Substitutions in a minibinder against a PadR family regulator

An exposed tyrosine stood out on one helix of the target, a PadR family transcriptional regulator from Actinomycetes. The rest of the site comprised a second tyrosine, a nonpolar patch of glycine, isoleucine and proline, and a border rich in arginines. Every effect on binding described here was a computational judgement of a predicted interface, and neither structures nor outcomes were measured.

Target sequence: MQEPTFLILTALAAEPAHGYGVIRAVETLSNGDVVLRPGTLYGALDRLAEQGLVEVDREEAIDGRLRRYYRLTDSGAAALAAQVARLRRNADAAEARLRRPAGGPALGPAQPGMA

Starting sequence of the 74-residue minibinder: MTEDERLIEGFFDRAMNLLPGSDRRSDREWRRELYAAARRTYAALRDPGDRAPLRRLFREFRAAYRAERAARAQ

Backbone model:
């Protein structure tokens, strides 16, 4: 799963949101690192809807215009949860490698803090 | 939320609705509608500092429409 896609699903996990709301949420969640362009958002939502991970929640008439709200489906929530589990495993693996350089633990001292 | 932020969100909604689905709107009609929406929003902004965000969104929607149209011609 690509990072922009993960952030879009994360934004929708809290509550349904309209397109501009998703862009703002993704920017906030990423601390400004990911700023979605409207075309990128449109393409991502279209693909996620085709995959059954996102759907239109409702359409609302506001000041003579239509506002479309998107929501996470049950399948979308499951896909997001699976990605969270993968990211946690990868982060744990990276942290372990940073503590134990390749070359083995055989030279390590006694491990009193191993809990 | 400021009034200018509300106006920009309204432009975003109108522009998102113009991106193609089953609509067979001509390129001239699409550009006319997007330009008119942007012009109305630009004229209504109270803070000159909000003009740049609006121009950026307008350019990005124009690019998105051209990309979508090019993909359909394939």
């Amino acid at each position: 799963m690509q990072e922009p896609t993960f952030l879009i699903l994360t934004a929708l996990a809290a509550e349904p949101a309209h397109g501009y709301g998703v862009i703002r949420a993704v920017e906030t969640l990423s601390n400004g690192d990911v700023v979605l362009r409207p075309g990128t958002l449109y393409g991502a939502l279209d693909r996620l809807a085709e995959q059954g991970l996102v759907e239109v929640d409702r359409e609302e008439a506001i000041d003579g215009r239509l506002r479309r709200y998107y929501r996470l489906t049950d399948s979308g929530a499951a896909a997001l949860a699976a990605q969270v589990a993968r990211l946690r495993r990868n982060a744990d693996a990276a942290e372990a490698r940073l503590r134990r350089p390749a070359g083995g633990p055989a030279l390590g001292p006694a491990q009193p803090g191993m809990a | 939320m400021t009034e200018d932020e509300r106006l920009i969100e309204g432009f975003f909604d109108r522009a998102m609705n113009l991106l193609p689905g089953s609509d067979r709107r001509s390129d001239r009609e699409w550009r006319r509608e997007l330009y008119a929406a942007a012009r109305r929003t630009y004229a209504a902004l109270r803070d000159p500092g909000d003009r740049a965000p609006l121009r950026r969104l307008f350019r990005e929607f124009r690019a998105a429409y051209r990309a979508e149209r090019a993909a359909r011609a394939q």

Binder helix 1 supplied most of the starting interface. Its Phe12 lay against target Gly19, Tyr20, Ile23 and Pro38, its Met16 and Leu19 met target Tyr42, and its Glu9 and Asp13 paired with target arginines. From helix 3, Glu60 and Phe61 covered target Pro38. Each step altered the binder and was compared with the parent sequence, meaning the best design up to that point.

Step 1, p.Pro20Ala + p.Arg28Glu, was predicted to bind better. Binder Pro20 in helix 1 had grazed target Tyr42, and alanine lightly touched target Arg68 as well. Position 28 in helix 2 had no lasting target contact with either side chain. Removing proline may have steadied the helix, and a more negative binder may have suited the arginine-rich site, but the effects were not separated. Both substitutions were carried forward.

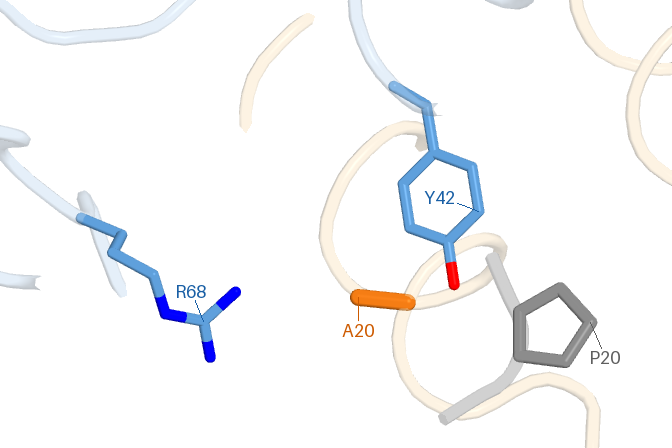
The p.Pro20Ala site, with the old binder laid onto the new pose, the old side chain in gray, the new one in orange, and target Tyr42 and Arg68 in blue. Dashes in these pictures mark polar contacts in a single prediction; the text counts only contacts that most of the models share.

In step 2, p.Glu9Asp + p.Ala20Met was computed to be unfavorable. Binder Glu9 had rested against target His18 and Tyr20 and formed salt bridges with target Arg24 and Arg67. The shorter aspartate kept only Tyr20 and Arg67. Methionine made fuller contact with target Tyr42 and Arg68 than alanine had, which perhaps could not offset the acid's reduced reach.

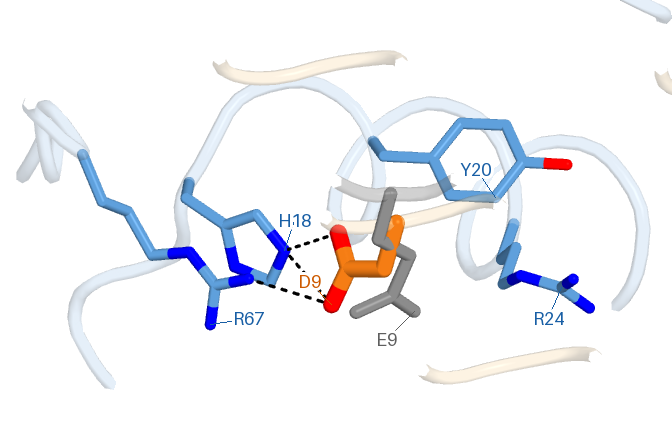
Binder p.Glu9Asp beside target His18, Tyr20, Arg24 and Arg67.

With p.Asn17Asp + p.Glu68Arg in step 3, the modelled interface deteriorated sharply. Binder Asn17 in helix 1 had hydrogen-bonded to the backbone of target Leu66, whereas aspartate only brushed target Leu66 and Arg68. In helix 3, the new arginine turned a faint contact with target Tyr42 into packing and a hydrogen bond, and binder Leu57 reached target Pro38. Aspartate lacks the amide donor of asparagine, a plausible cost, although the added positive charge may also have mattered.

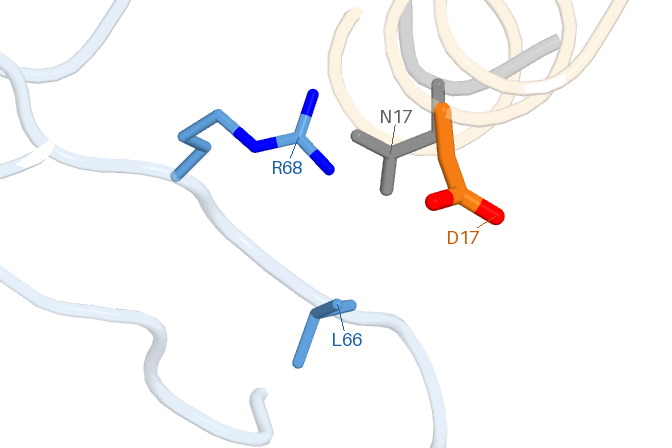
Binder p.Asn17Asp with target Leu66 and Arg68.

Step 4, p.Phe12Leu + p.Glu68Gln, was predicted to bind far worse, and the binder could no longer be placed reliably. The ring of binder Phe12 had spanned target Gly19, Tyr20, Ile23 and Pro38, while binder Glu68 had scarcely reached target Tyr42. Trading a broad, flat ring for a smaller branched side chain therefore seemed the likelier cause.

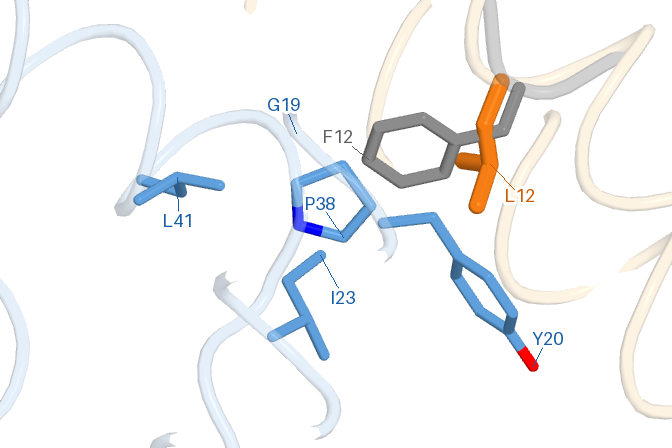
Binder p.Phe12Leu among target Gly19, Tyr20, Ile23, Pro38 and Leu41.

The pair p.Arg14Tyr + p.Leu19Ile, both in helix 1, was predicted to impair binding in step 5. Tyrosine kept position 14 against target Arg65 and removed a like-charge pairing, but binder Arg40 now approached that same arginine. Isoleucine, like leucine, lay on target Tyr42. Binder Asp13 gained a hydrogen bond to target His18, and binder Glu68 settled against Tyr42, so the contacts gave no clear explanation.

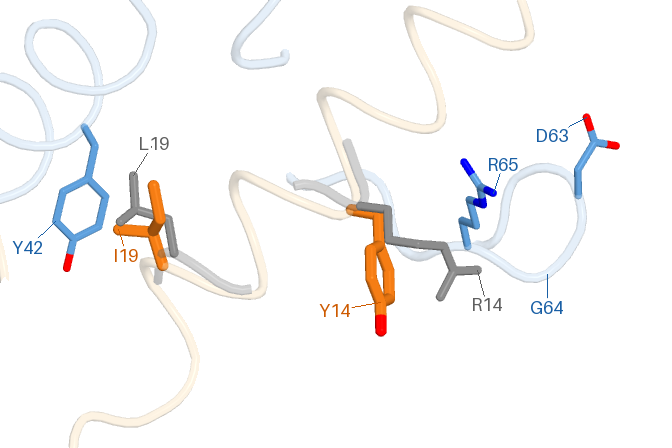
Binder p.Arg14Tyr + p.Leu19Ile with target Tyr42, Asp63, Gly64 and Arg65.

Step 6 introduced p.Glu9Arg + p.Asn17Asp and was computed to be strongly unfavorable, leaving no dependable pose. A positive side chain replaced the acid that had paired with target Arg24 and Arg67, and the amide that had bonded to the backbone of target Leu66 was removed. Charge repulsion and the missing donor could both have contributed.

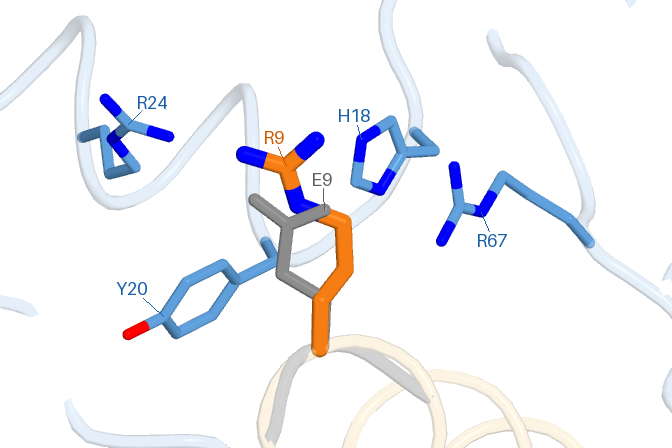
The variant carrying p.Glu9Arg laid onto the earlier design's pose, with target His18, Tyr20, Arg24 and Arg67.

After p.Met16Val + p.Glu60Asp in step 7, the modelled interface deteriorated. The shorter side chains kept their partners, target Tyr42 for position 16 and target Arg37 and Pro38 for position 60. Elsewhere, binder Glu9 lost its salt bridge to target Arg24 while gaining a hydrogen bond to target His18 and packing against target Arg67. Binder Phe12 exchanged target Pro38 for Tyr42, and the backbone of binder Gly10 lost a hydrogen bond to target Arg65. Helix 1 may thus have been seated less well.

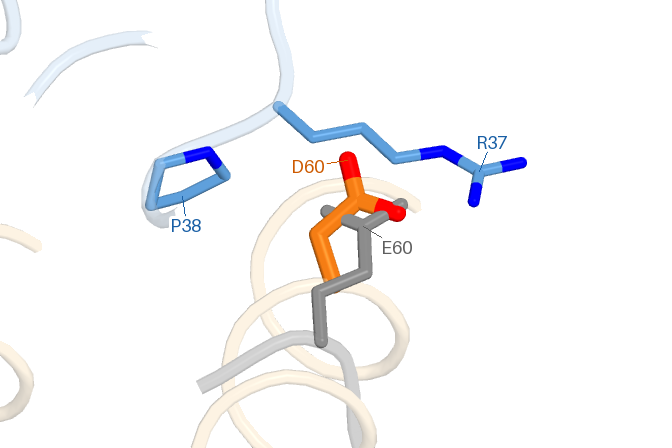
Binder p.Glu60Asp next to target Arg37 and Pro38.

In step 8, p.Phe12Asp + p.Asn17Asp was predicted to impair binding severely, and the binder's placement became uncertain. Aspartate is costly to shield from water, so it was probably a poor replacement for a ring lying over target Ile23 and Pro38. The amide that had bonded to target Leu66 was again removed too.

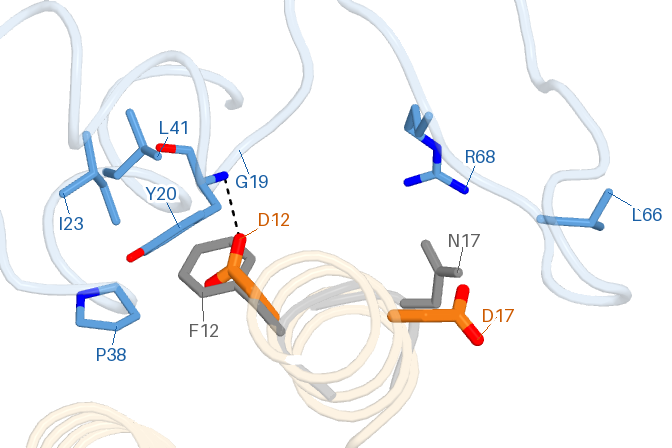
Binder p.Phe12Asp + p.Asn17Asp with target Gly19, Tyr20, Ile23, Pro38, Leu41, Leu66 and Arg68.

Step 9, p.Glu9Asp + p.Leu19Phe, was predicted to bind much worse and gave no trustworthy pose. Binder Leu19 had rested on target Tyr42. Because aspartate at position 9 had still allowed a pose in step 2, the bulkier phenylalanine may have compounded the shortened reach toward target Arg24, though it was never tested alone.

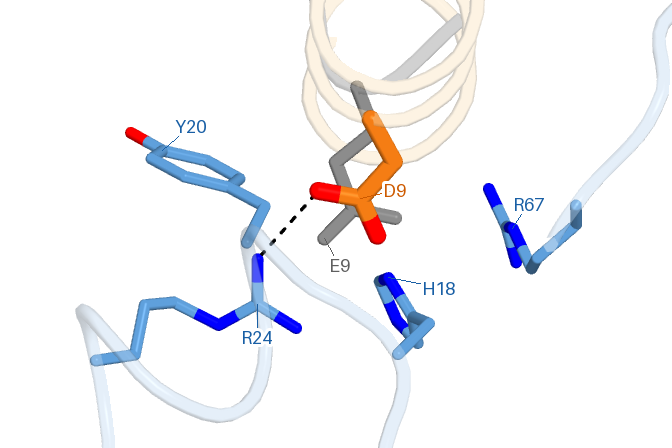
Target His18, Tyr20, Arg24 and Arg67 around binder p.Glu9Asp.

For step 10, p.Glu9Ala + p.Met16Asp was computed to be highly unfavorable, and the complex could not be modelled with confidence. Alanine had no charge to offer target Arg24 and Arg67, while aspartate put a charge where binder Met16 had presented a nonpolar surface to target Tyr42. Either change could have been responsible.

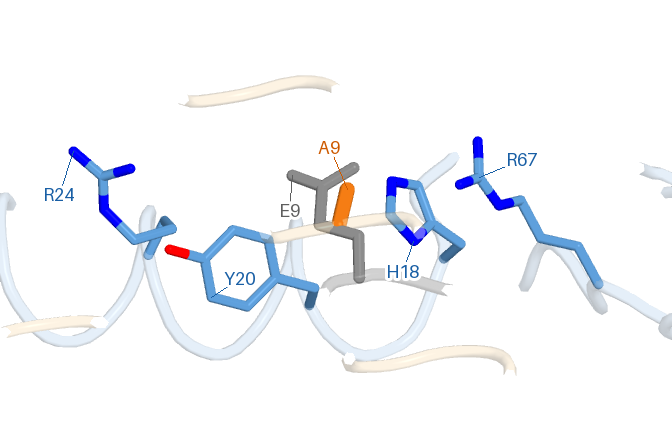
Binder p.Glu9Ala with target His18, Tyr20, Arg24 and Arg67.

With p.Leu45Ile + p.Pro53Thr in step 11, the modelled interface improved. Loop position 45 made no consistent target contact before or after. In helix 3, threonine just reached target Tyr20, where proline had made no steady contact, and the backbone hydrogen bond from binder Gly10 to target Arg65 disappeared. These contacts did not explain the gain, which may have come from how the loop and helix 3 settled. This variant became the parent sequence.

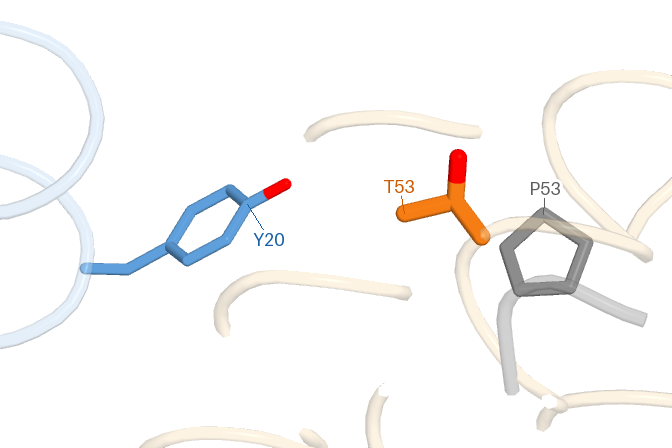
Binder p.Pro53Thr near target Tyr20.

Step 12, p.Glu9Asp + p.Glu60Tyr, was predicted to bind far worse than the new parent sequence, with no reliable placement. It shortened the acid that paired with target Arg24 and Arg67 and removed the one lying against target Arg37 and Pro38. Charge matching may have suffered on both binder helices at once.

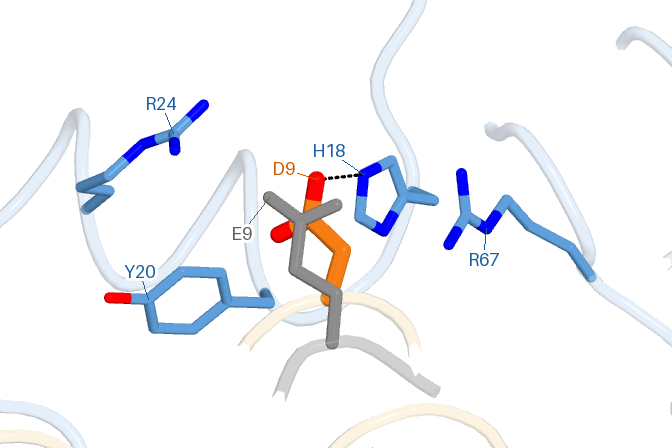
The p.Glu9Asp site with target His18, Tyr20, Arg24 and Arg67.

In step 13, p.Asp13Tyr + p.Ala64Thr was computed to be very unfavorable, and the pose was left in doubt. Binder Asp13 had formed a salt bridge with target Arg67, which tyrosine could not reproduce. Binder Ala64 in helix 3 had skimmed target Gly39, where there may have been little room for a branched side chain.

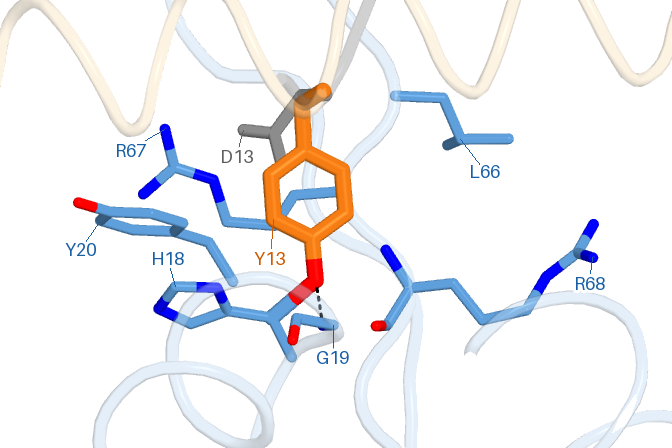
Binder p.Asp13Tyr among target His18, Gly19, Tyr20, Leu66, Arg67 and Arg68.

The helix 3 pair p.Arg56Glu + p.Glu68Arg was predicted to impair binding greatly in step 14. Position 56 had no stable target contact either way. The new arginine again lay against target Tyr42 and hydrogen-bonded to it, and binder Glu60 gained a salt bridge with target Arg37, but binder Arg14 lost its hydrogen bond to the backbone of target Asp63. The contacts hardly accounted for so large a decline, though it echoed step 3, which shared p.Glu68Arg.

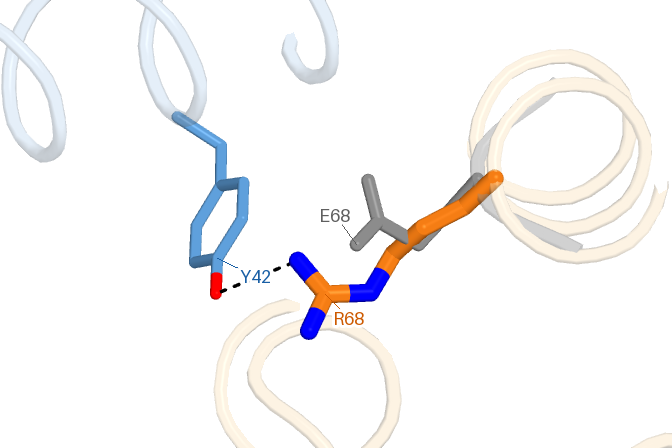
Binder p.Glu68Arg beside target Tyr42.

Step 15 brought p.Arg14Tyr + p.Leu19Gly, and the modelled interface deteriorated markedly. Tyrosine stayed against target Arg65 but lacked the bond to target Asp63, and glycine replaced side-chain packing on target Tyr42 with a backbone hydrogen bond. The binder shifted, so that its Asp13 engaged target His18 and Gly19, its Ile8 left target Tyr20, and its Glu9 lost target His18 and the salt bridge to target Arg67. The milder result in step 5, albeit from a different parent sequence, suggested that losing the side chain at position 19 was costly.

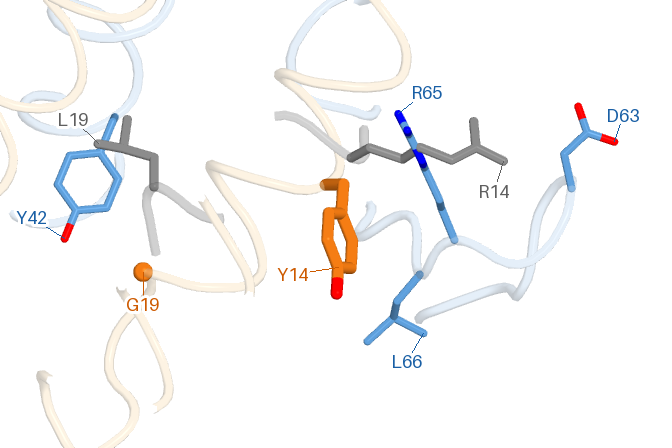
Binder p.Arg14Tyr + p.Leu19Gly with target Tyr42, Asp63, Arg65 and Leu66.

In step 16, p.Gly10Glu + p.Glu60Tyr was predicted to bind much worse, and no convincing pose emerged. Binder Gly10 in helix 1 had lightly touched target Arg67, so glutamate offered a matching charge but may have lacked space. Its effect could not be separated from that of putting tyrosine beside target Arg37 and Pro38.

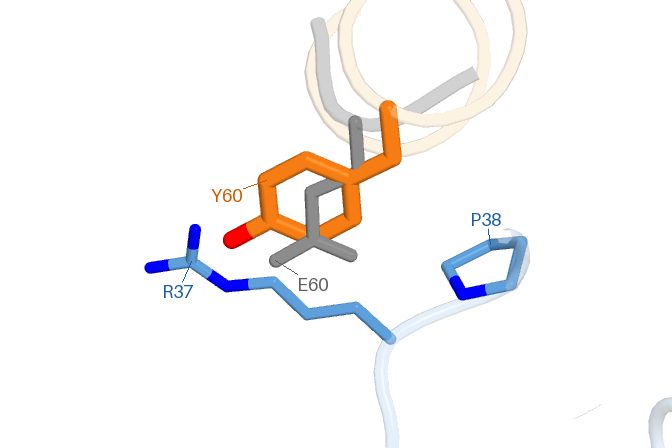
Binder p.Glu60Tyr with target Arg37 and Pro38.

Step 17, p.Leu57Trp + p.Glu60Tyr, was computed to be strongly unfavorable. In helix 3, tryptophan extended leucine's contact with target Tyr20 to target Ile23 and Pro38, and tyrosine remained against target Arg37 and Pro38. Binder Glu9 and the Gly10 backbone gained hydrogen bonds to target His18 and Arg65, respectively. The added contacts left the result unexplained, but all three variants with tyrosine at position 60 fared far worse, consistent with a preference for glutamate near Arg37.

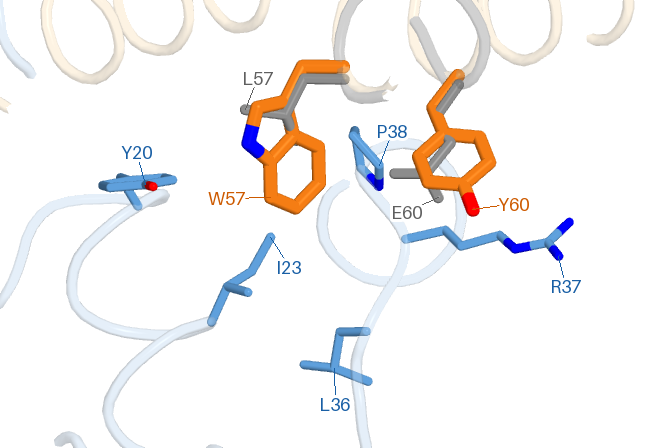
Binder p.Leu57Trp + p.Glu60Tyr with target Tyr20, Ile23, Leu36, Arg37 and Pro38.

The neighboring substitutions p.Asp13Glu + p.Arg14Asp were predicted to impair binding in step 18. The longer acid at position 13 gave up the salt bridge with target Arg67 for hydrogen bonds to target His18 and the backbone of target Gly19 and Tyr20. Aspartate at position 14 formed a salt bridge with target Arg65 but lost the bond to target Asp63, and binder Arg40 brought its like charge near Arg65. The new interactions apparently did not repay those lost.

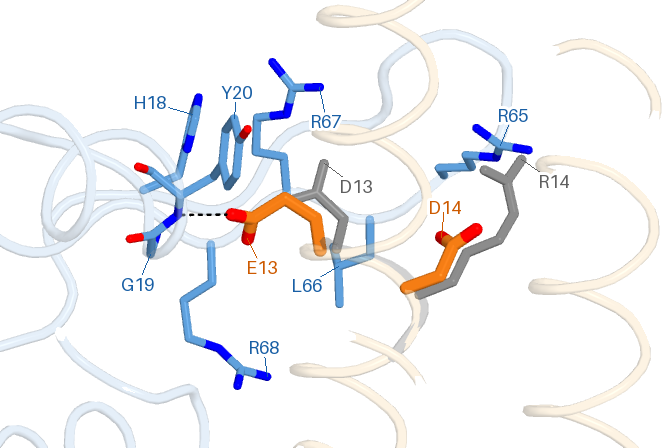
Binder p.Asp13Glu + p.Arg14Asp with target His18, Gly19, Tyr20 and Arg65 through Arg68.

Step 19, p.Glu9Ala + p.Phe61Tyr, was predicted to bind far worse, and the binder could not be positioned with confidence. As in step 10, alanine removed the partner of target Arg24 and Arg67. Tyrosine also added a hydroxyl to the binder ring that had rested on target Pro38, with an effect that could not be isolated.

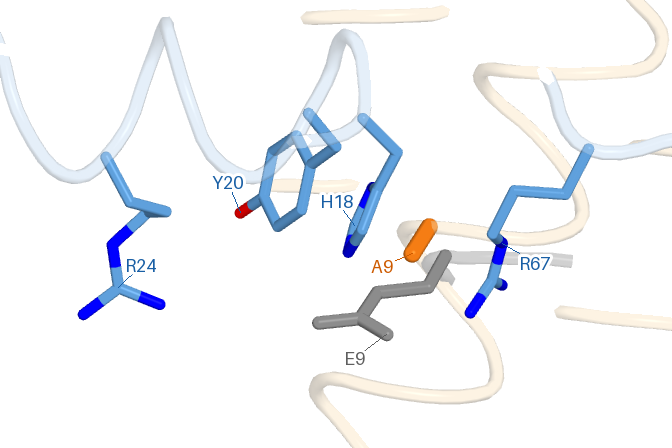
Target His18, Tyr20, Arg24 and Arg67 around binder p.Glu9Ala.

The best design overall came from step 11. It carried p.Pro20Ala + p.Arg28Glu + p.Leu45Ile + p.Pro53Thr, had a confidently modelled interface, and was predicted to bind far better than the starting design.

Final sequence: MTEDERLIEGFFDRAMNLLAGSDRRSDEEWRRELYAAARRTYAAIRDPGDRATLRRLFREFRAAYRAERAARAQ

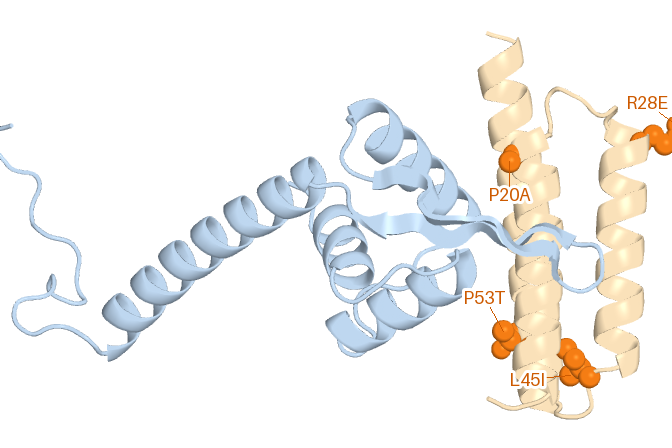
The whole final complex, with the target in pale blue, the binder in pale orange and the side chains that differ from the start as orange spheres.

For this target, the predictions favored a nonpolar center bordered by acids of the right length, although substitutions always came in pairs and single-position preferences remained inferences. On binder helix 1, that meant an aromatic ring at position 12 for the patch around target Ile23 and Pro38, with methionine at 16 and leucine at 19 on target Tyr42. It also meant glutamate at 9 for target Arg24 and Arg67, aspartate at 13 for Arg67, and hydrogen-bond donors at 14 and 17 for the backbone of target Asp63 and Leu66. Binder Ile8 and Leu57 covered target Tyr20, while binder Glu60 and Phe61 covered the surface around target Pro38.

The predictions disfavored variants that shortened or removed binder Glu9, put acids at 12, 16 or 17, or carried tyrosine at 60 or arginine at 68, even when contacts were added. They favored leaving the central contacts intact and adjusting the periphery, where both retained pairs replaced a proline in a binder helix.